This document concerns a nanobody directed at the AAA+ ATPase domain-containing protein from Chromobacterium haemolyticum.

Target sequence: MAKRELWPAAMQVWQVTGEKGAGKTRLASALGEVARQHGLAVEMADDVTAAGQLHGLLKMRTTAPDLLIVVSEHPLDFPRPADMVLHLNRGDAGKVEQLAAQVWARESRKEQTS

Starting nanobody sequence: DVQLVESGGGLVNPGGSLRLSCAASGRTFSISTMGWFRQAPGKEREFVVAINWRGTTYDAVSLEGRFTISRDNAKNTVYLQINSLRPEDTAVYYCASRSPGKGGSGLYPEENDYWGQGTLVTVSS

Here is the predicted structure of the unmutated complex.
Amino acid sequence: MAKRELWPAAMQVWQVTGEKGAGKTRLASALGEVARQHGLAVEMADDVTAAGQLHGLLKMRTTAPDLLIVVSEHPLDFPRPADMVLHLNRGDAGKVEQLAAQVWARESRKEQTS
Amino acid sequence: DVQLVESGGGLVNPGGSLRLSCAASGRTFSISTMGWFRQAPGKEREFVVAINWRGTTYDAVSLEGRFTISRDNAKNTVYLQINSLRPEDTAVYYCASRSPGKGGSGLYPEENDYWGQGTLVTVSS
Repeated sequence: MAKRELWPAAMQVWQVTGEKGAGKTRLASALGEVARQHGLAVEMADDVTAAGQLHGLLKMRTTAPDLLIVVSEHPLDFPRPADMVLHLNRGDAGKVEQLAAQVWARESRKEQTS
Repeated sequence: DVQLVESGGGLVNPGGSLRLSCAASGRTFSISTMGWFRQAPGKEREFVVAINWRGTTYDAVSLEGRFTISRDNAKNTVYLQINSLRPEDTAVYYCASRSPGKGGSGLYPEENDYWGQGTLVTVSS
């Protein structure tokens, strides 16, 4: 009987952190929208305070998403390290769509050089 | 206890690059989360980037990936590489350390136990 891996290395894990009202949910939604437009399976978990809260979400899927975006005030400890932690400072809420585009532009550059 | 000494600040032209260093004392460096913050005149100290003991990095999104942290455990030193410098990057840059076992993540100023004296980076306008 094969053991299903809930946190496979191929799944990208991005954390979005910041104080309440910094725009975390909007940034996470914008990041996910771009990924979905490129055909990626995206899961977003909002208002997370402990990594254990994600177990049920991942266990109910037949396959892991390509990208898991976790929104929390502070970084969480996952069974494997997050691939990125993106922190929103005070004042960033007004430009989250621009920031999302900048994140994706940077990630596209990394793919070209790997 | 940890003592932190920043170096590498100075005057640079827009579009330039600069590398800051933070030398840490004490043998607990390898288990600490190390971070960089900055404070521009008249503004609150803000998070720039951090690295934990496992090598996971944490970035301020608004800085557009222009700031890269790395650590050298053999030298008890963290580095901040700043690229594509802009006049708004003018600030005093502070190295900070959060001891393991403390609450929080080190991404907020009040979560850090130790601070350096700071090093001034000036980007000419």

Every structure and every binding outcome described here was computed by a structure prediction model; no assay was run.

### Candidate 1: p.Tyr108Ser

The first candidate carried the substitution p.Tyr108Ser in CDR3, with binder residues numbered sequentially along the chain. In the starting design, the side chain of Tyr108 hydrogen-bonded to the target's backbone at Gly18, Glu19 and Glu73. It also lay against Gly18, Glu19, His74 and His87, so one residue bridged two loops and a strand of the target.

The candidate underperformed the starting design in silico, and the starting design remained the incumbent. Ser108 was not placed with confidence, so no contacts could be assigned to it. A likely reason is size: serine can still form hydrogen bonds, but it has no aromatic ring with which to cover this surface.

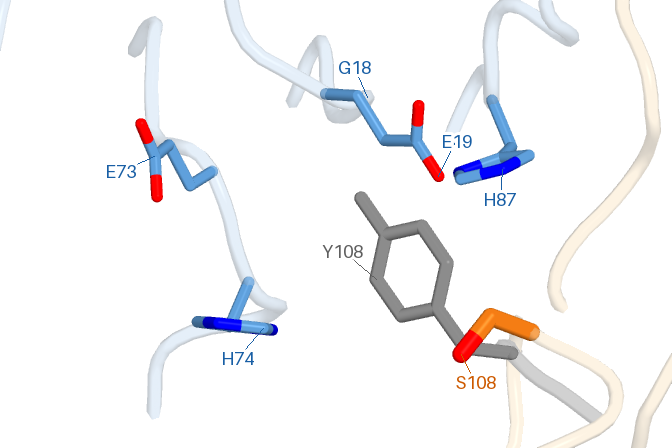
Close-up of p.Tyr108Ser, with the old side chain in gray, the new one in orange and target residues Gly18, Glu19, Glu73, His74 and His87 in blue. The close-ups each come from a single predicted structure, whose polar contacts are dashed; the text counts only contacts that most of the models share.

### Candidate 2: p.Asp59Glu

The next substitution, p.Asp59Glu, fell in CDR2. Asp59 ran alongside a target strand, where its backbone hydrogen-bonded to the backbone of Val85 and His87. Its side chain had no steady partner of its own.

Predicted binding was stronger than the incumbent's, and p.Asp59Glu was carried forward. The backbone pairing was unchanged, while the Glu59 side chain now lay against Leu86 and formed a salt bridge with Arg106 on a target helix. Two contacts elsewhere disappeared: Val61 with His87, and the Tyr108 hydrogen bond to Gly18. Glutamate keeps the negative charge of aspartate on a longer side chain, which probably allowed it to reach the arginine.

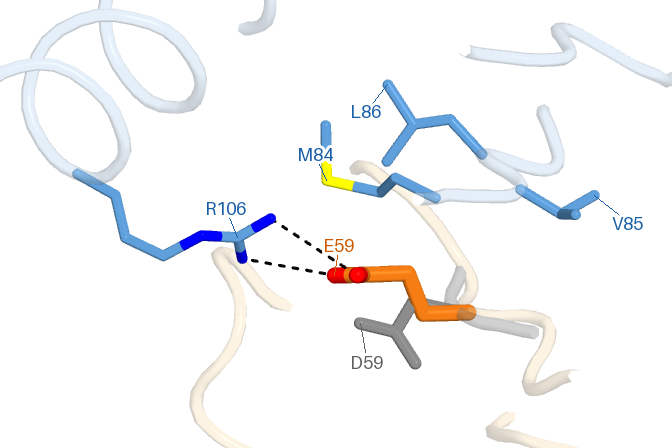
Close-up of p.Asp59Glu, with target residues Met84, Val85, Leu86 and Arg106.

### Candidate 3: p.Thr57Asn + p.Ser105Lys

This candidate paired a CDR2 substitution with one in CDR3. Thr57 made only marginal contact with the target's Val85, and Ser105 rested on Pro75 in a target loop.

The pair was predicted to be tolerated, with no clear change in either direction, and the incumbent was kept. Asn57 touched Val85 as lightly as threonine had. Lys105 stayed on Pro75 and added a salt bridge with Asp77, while the binder's Glu111 gained a hydrogen bond to His74. The new charge pair may have contributed little, or the asparagine may have offset it; the two effects could not be separated.

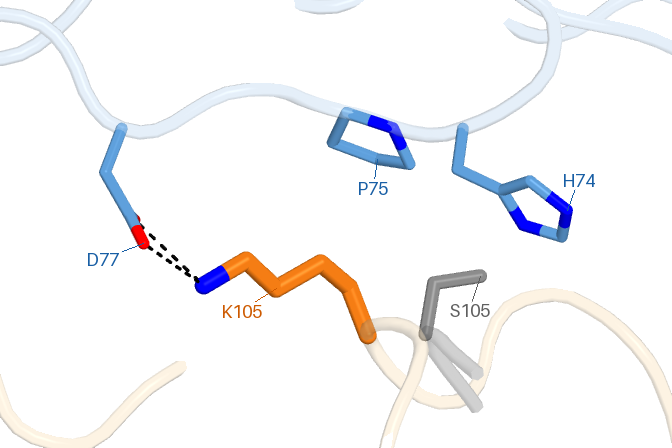
Close-up of p.Ser105Lys, with target residues His74, Pro75 and Asp77.

### Candidate 4: p.Leu107Val

The substitution p.Leu107Val concerned a nonpolar CDR3 residue. Leu107 packed against the target's Pro75 and His87, next to the area covered by Tyr108.

In silico, the valine version outperformed the incumbent and took its place. Val107 held the same two target residues. Elsewhere, Tyr108 regained its hydrogen bond to the backbone of Gly18, and Glu111 gained one to His74. Valine is nonpolar like leucine but slightly smaller, and it may simply have fitted better between Pro75 and His87.

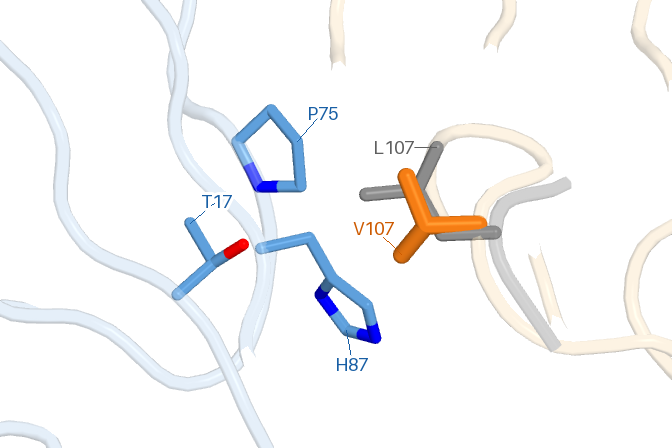
Close-up of p.Leu107Val, with target residues Thr17, Pro75 and His87.

### Candidate 5: p.Tyr108Asn

Position 108 was revisited with p.Tyr108Asn. In the incumbent, the Tyr108 side chain hydrogen-bonded to the backbone of Gly18, Glu19 and Glu73, and it packed on Glu19, His74 and His87.

Predicted affinity was much lower, so the incumbent stood. Like Ser108, Asn108 had no reliably modelled position, and its contacts could not be read. Asparagine is polar and larger than serine, yet it too lacks an aromatic ring, which suggests that hydrogen-bonding capacity alone could not replace tyrosine here.

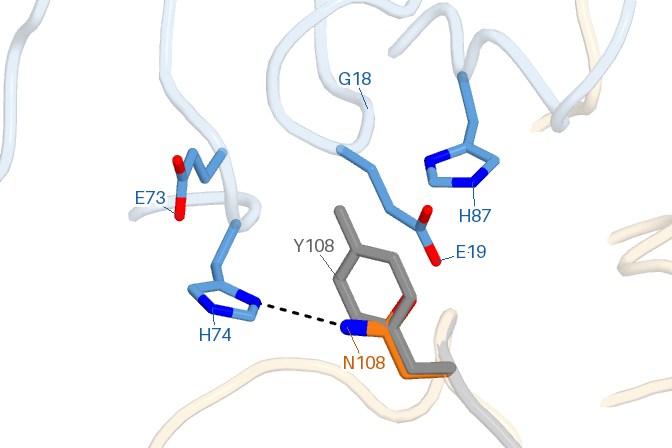
Close-up of p.Tyr108Asn, with target residues Gly18, Glu19, Glu73, His74 and His87.

### Candidate 6: p.Trp53Ser + p.Asn112Gln

Here a CDR2 substitution was combined with one in CDR3. Neither Trp53 nor Asn112 held a steady contact with the target in the incumbent.

The combination was predicted to be strongly advantageous, and both substitutions were carried forward. Ser53 and Gln112 also made no steady contact with the target. The only gain recorded was at Ser105, which now lay against His74. That is a small change beside so large a predicted improvement, so the contacts do not explain it, and the credit cannot be divided between the two substitutions.

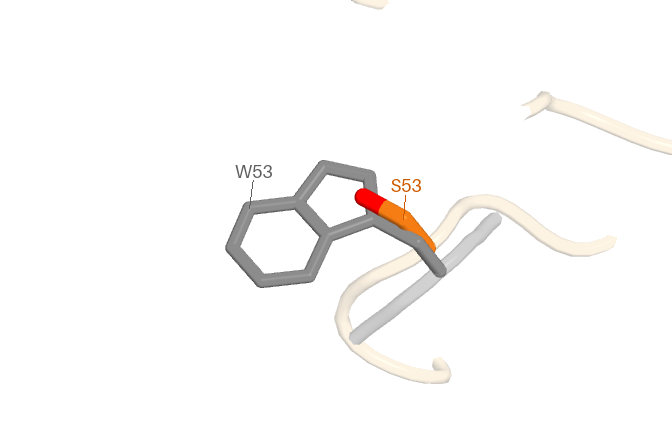
Close-up of p.Trp53Ser, where no target residue is close enough to be drawn.

### Candidate 7: p.Val107Ala

The substitution p.Val107Ala shortened the side chain at position 107 again. Val107 was in contact with Pro75 and His87 of the target.

This change was expected to hurt binding, and the incumbent was retained. Ala107 still touched His87 but no longer reached Pro75. In CDR2, Arg54 also lost its hydrogen bond to the backbone of Phe78. Alanine is probably too small to cover both target residues.

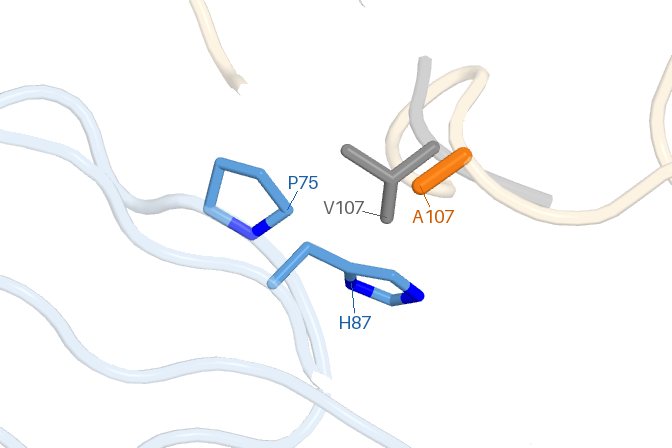
Close-up of p.Val107Ala, with target residues Pro75 and His87.

### Candidate 8: p.Gly103Ser

With p.Gly103Ser, a glycine in CDR3 was given a small polar side chain. Gly103 had no steady contact with the target.

Predicted binding was essentially level with that of the incumbent, which was kept. Ser103 made no steady contact either. The salt bridge between Arg54 and the target's Asp77 was lost, yet the prediction hardly moved, which hints that this charge pair contributed little.

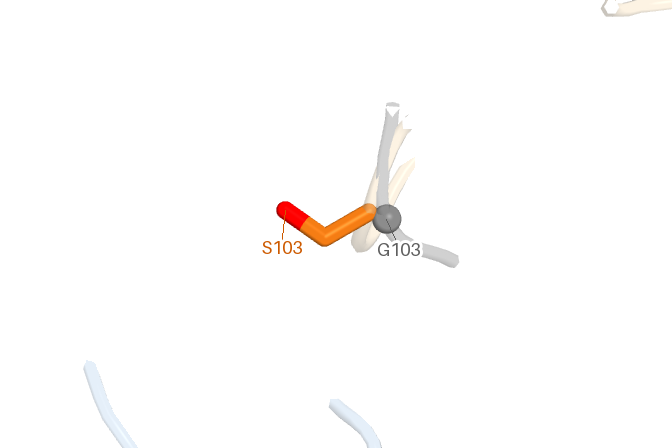
Close-up of p.Gly103Ser, where no target residue is close enough to be drawn.

### Candidate 9: p.Asn52His + p.Gly104Arg

This pair again joined CDR2 and CDR3. Asn52 had a marginal contact with the target's Asp77, and Gly104 an equally slight one with Pro75.

The candidate underperformed in silico, leaving the incumbent in place. His52 had no steady contact, and Arg104 only grazed His74. Arg54 lost both its salt bridge with Asp77 and its hydrogen bond to the backbone of Phe78, and Val61 no longer packed on Leu86. The long, charged arginine found no firm partner and may have disturbed its surroundings, but the share of each substitution is unknown.

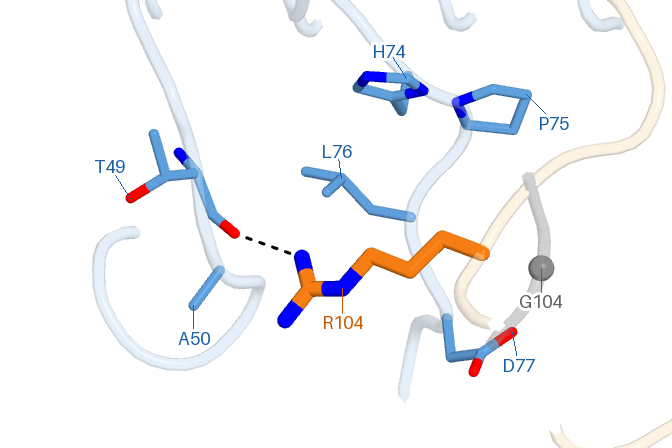
Close-up of p.Gly104Arg, with target residues Thr49, Ala50, His74, Pro75, Leu76 and Asp77.

### Candidate 10: p.Arg54Asn + p.Tyr58Phe

Both of these substitutions lay in CDR2. Arg54 formed a salt bridge with Asp77, and its side chain hydrogen-bonded to the backbone of Phe78. Tyr58 packed on Pro75 and Val85.

Together they were predicted to be tolerated, with predicted affinity about the same, and the incumbent was not replaced. Asn54 barely met Pro81, so the arginine's polar contacts were gone. Phe58 kept both of tyrosine's packing partners. Phenylalanine is tyrosine without the hydroxyl group, so that group was probably not critical, although one substitution could have masked the effect of the other.

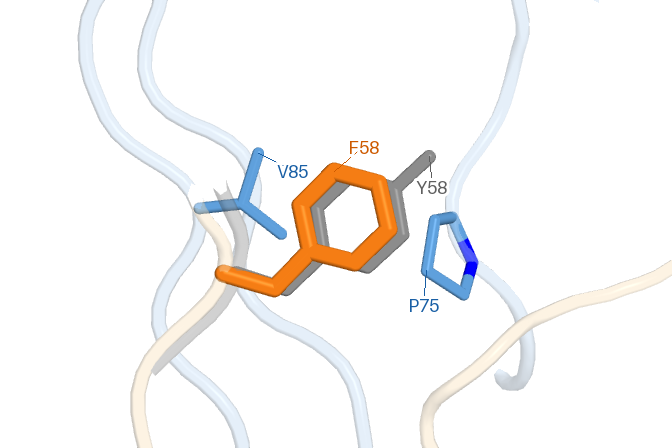
Close-up of p.Tyr58Phe, with target residues Pro75 and Val85.

### Candidate 11: p.Gly101Ala

The substitution p.Gly101Ala added a single methyl group in CDR3. Gly101 had no steady contact with the target.

No clear change in binding was predicted, and the incumbent remained. Ala101 also stayed clear of the target, and no other contact was altered. So small a change away from the interface would be expected to matter little.

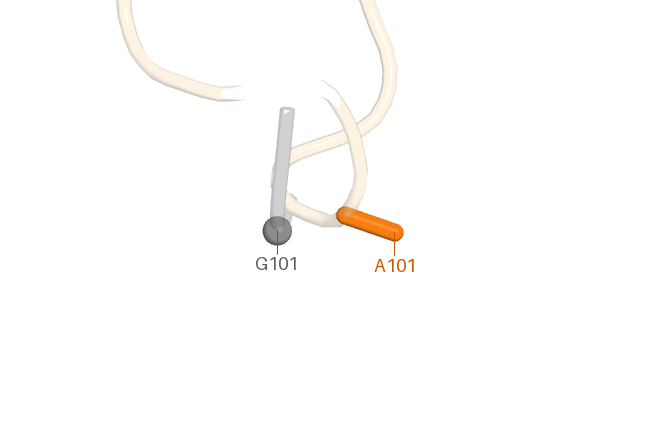
Close-up of p.Gly101Ala, where no target residue is close enough to be drawn.

### Candidate 12: p.Val107Ile

A third replacement at position 107 was p.Val107Ile, which enlarged the side chain. Val107 packed on the target's Pro75 and His87.

Predicted binding was weaker, and valine was kept. Ile107 touched the same two residues, but Arg54 lost its hydrogen bond to the backbone of Phe78 and Ser105 no longer lay against His74. Isoleucine is as large as the original leucine, so the added bulk may have fitted less well here.

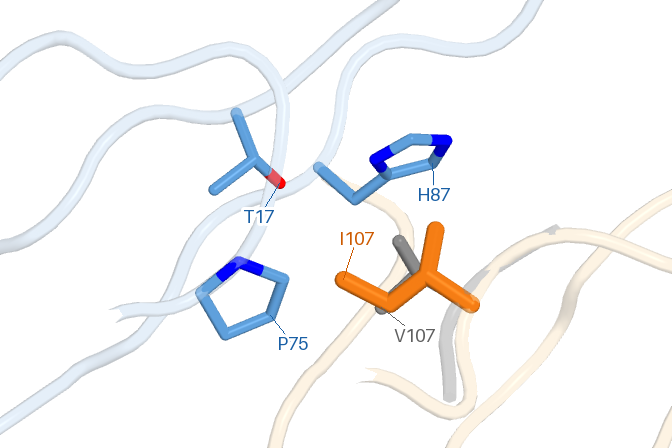
Close-up of p.Val107Ile, with target residues Thr17, Pro75 and His87.

### Candidate 13: p.Tyr58Trp

Position 58 was tested on its own with p.Tyr58Trp. Tyr58 lay against Pro75 and Val85.

The substitution was predicted to be severely damaging, and the incumbent was retained. Trp58 kept contact with both target residues, so the contact list does not show what went wrong. Tryptophan's larger ring system may have been too bulky for this site.

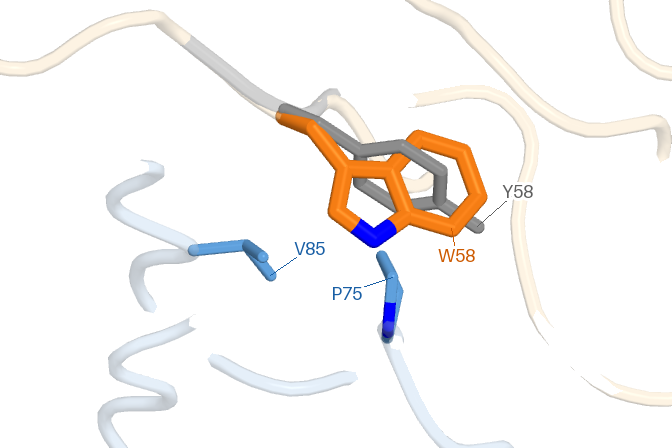
Close-up of p.Tyr58Trp, with target residues Pro75 and Val85.

### Candidate 14: p.Arg98Gly

The substitution p.Arg98Gly removed a long, positively charged side chain near the start of CDR3. Arg98 had no steady contact with the target.

The candidate outperformed the incumbent in silico and replaced it. Gly98 did not contact the target either, and no contact changed elsewhere. The predicted gain therefore has no explanation in the interface.

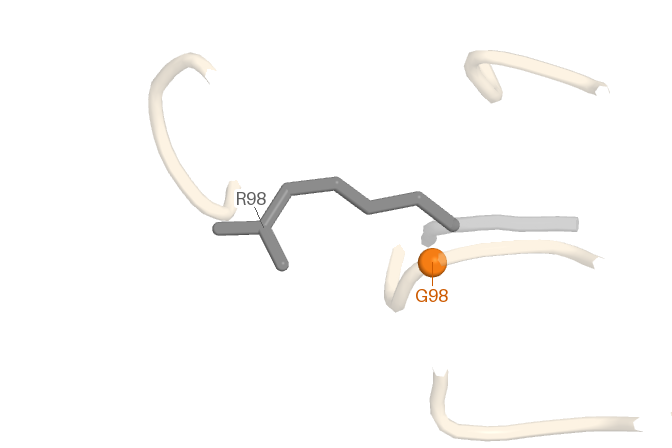
Close-up of p.Arg98Gly, where no target residue is close enough to be drawn.

### Candidate 15: p.Glu59Met

With p.Glu59Met, a charged CDR2 side chain gave way to a nonpolar one of similar length. Glu59 formed a salt bridge with Arg106, packed on Leu86, and paired through its backbone with Val85 and His87.

Predicted affinity was lower, and the incumbent held. Met59 preserved the backbone pairing and the packing on Leu86; only the salt bridge was missing. The negative charge facing Arg106 was probably what mattered.

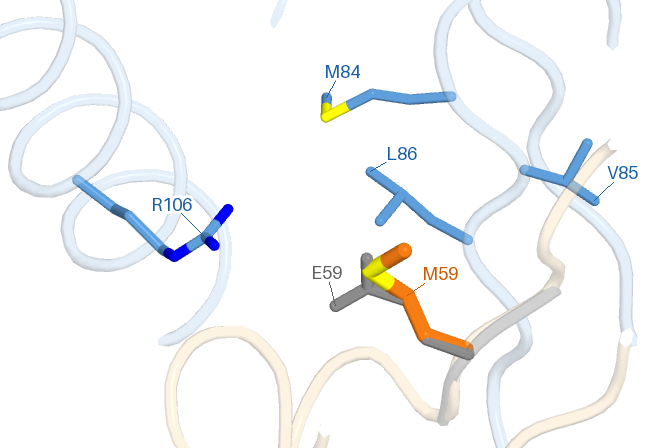
Close-up of p.Glu59Met, with target residues Met84, Val85, Leu86 and Arg106.

### Candidate 16: p.Tyr108Arg

The substitution p.Tyr108Arg placed a long, positively charged side chain at position 108. Tyr108 hydrogen-bonded to the backbone of Gly18, Glu19 and Glu73 and packed on those residues as well as His74 and His87.

It was predicted to be highly damaging, and the incumbent was kept. Arg108 packed only on His74. Ser105 gained contact with Pro75, but Val107 lost it, and Arg54 lost its hydrogen bond to the backbone of Phe78. Even with two glutamates nearby, length and positive charge apparently did not make up for the missing aromatic ring.

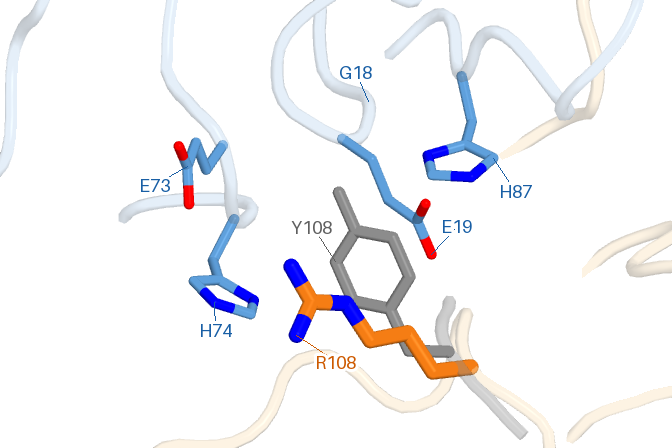
Close-up of p.Tyr108Arg, with target residues Gly18, Glu19, Glu73, His74 and His87.

### The best design and what the target wants

The best design overall was the p.Arg98Gly candidate, which also carried p.Asp59Glu, p.Leu107Val, p.Trp53Ser and p.Asn112Gln. Its predicted binding was far stronger than that of the starting design, and its interface was modelled with confidence.

Final nanobody sequence: DVQLVESGGGLVNPGGSLRLSCAASGRTFSISTMGWFRQAPGKEREFVVAINSRGTTYEAVSLEGRFTISRDNAKNTVYLQINSLRPEDTAVYYCASGSPGKGGSGVYPEEQDYWGQGTLVTVSS

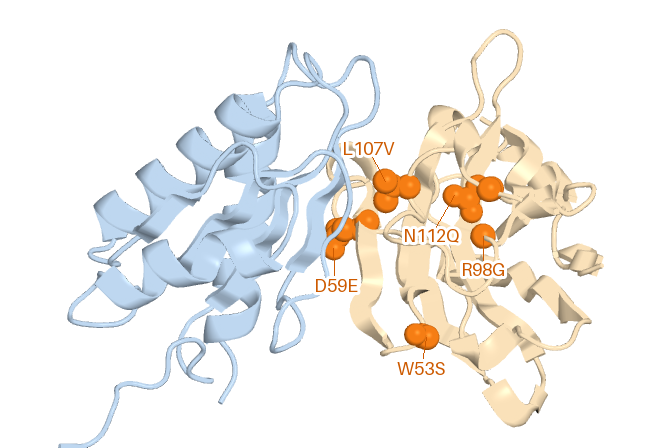
The whole final complex, with the target in pale blue, the binder in pale orange and the side chains that differ from the starting design as orange spheres.

The predictions favored a binder that ran along the target strand from Met84 to Leu88 and reached the loops around Gly18 and His74. Position 108 called for tyrosine: serine, asparagine and arginine all fared worse, so a small, polar or charged replacement was best avoided. Position 107 favored valine over the smaller alanine and the larger leucine and isoleucine.

At position 59, the predictions favored a negative charge on a side chain long enough to meet Arg106. Aspartate and methionine each lacked that salt bridge, and each did less well than glutamate. Position 58 suited tyrosine; phenylalanine appeared acceptable, though it was tested only alongside p.Arg54Asn, and tryptophan was best avoided.

The polar contacts of Arg54 seemed dispensable, with the same caution about paired substitutions. Glu44, which formed a salt bridge with Arg90, and Phe47 and Val61, which packed against the strand, were never varied, so their importance remains untested. Finally, positions without target contact still mattered: p.Arg98Gly, and p.Trp53Ser with p.Asn112Gln, improved the predictions for reasons the contacts do not reveal.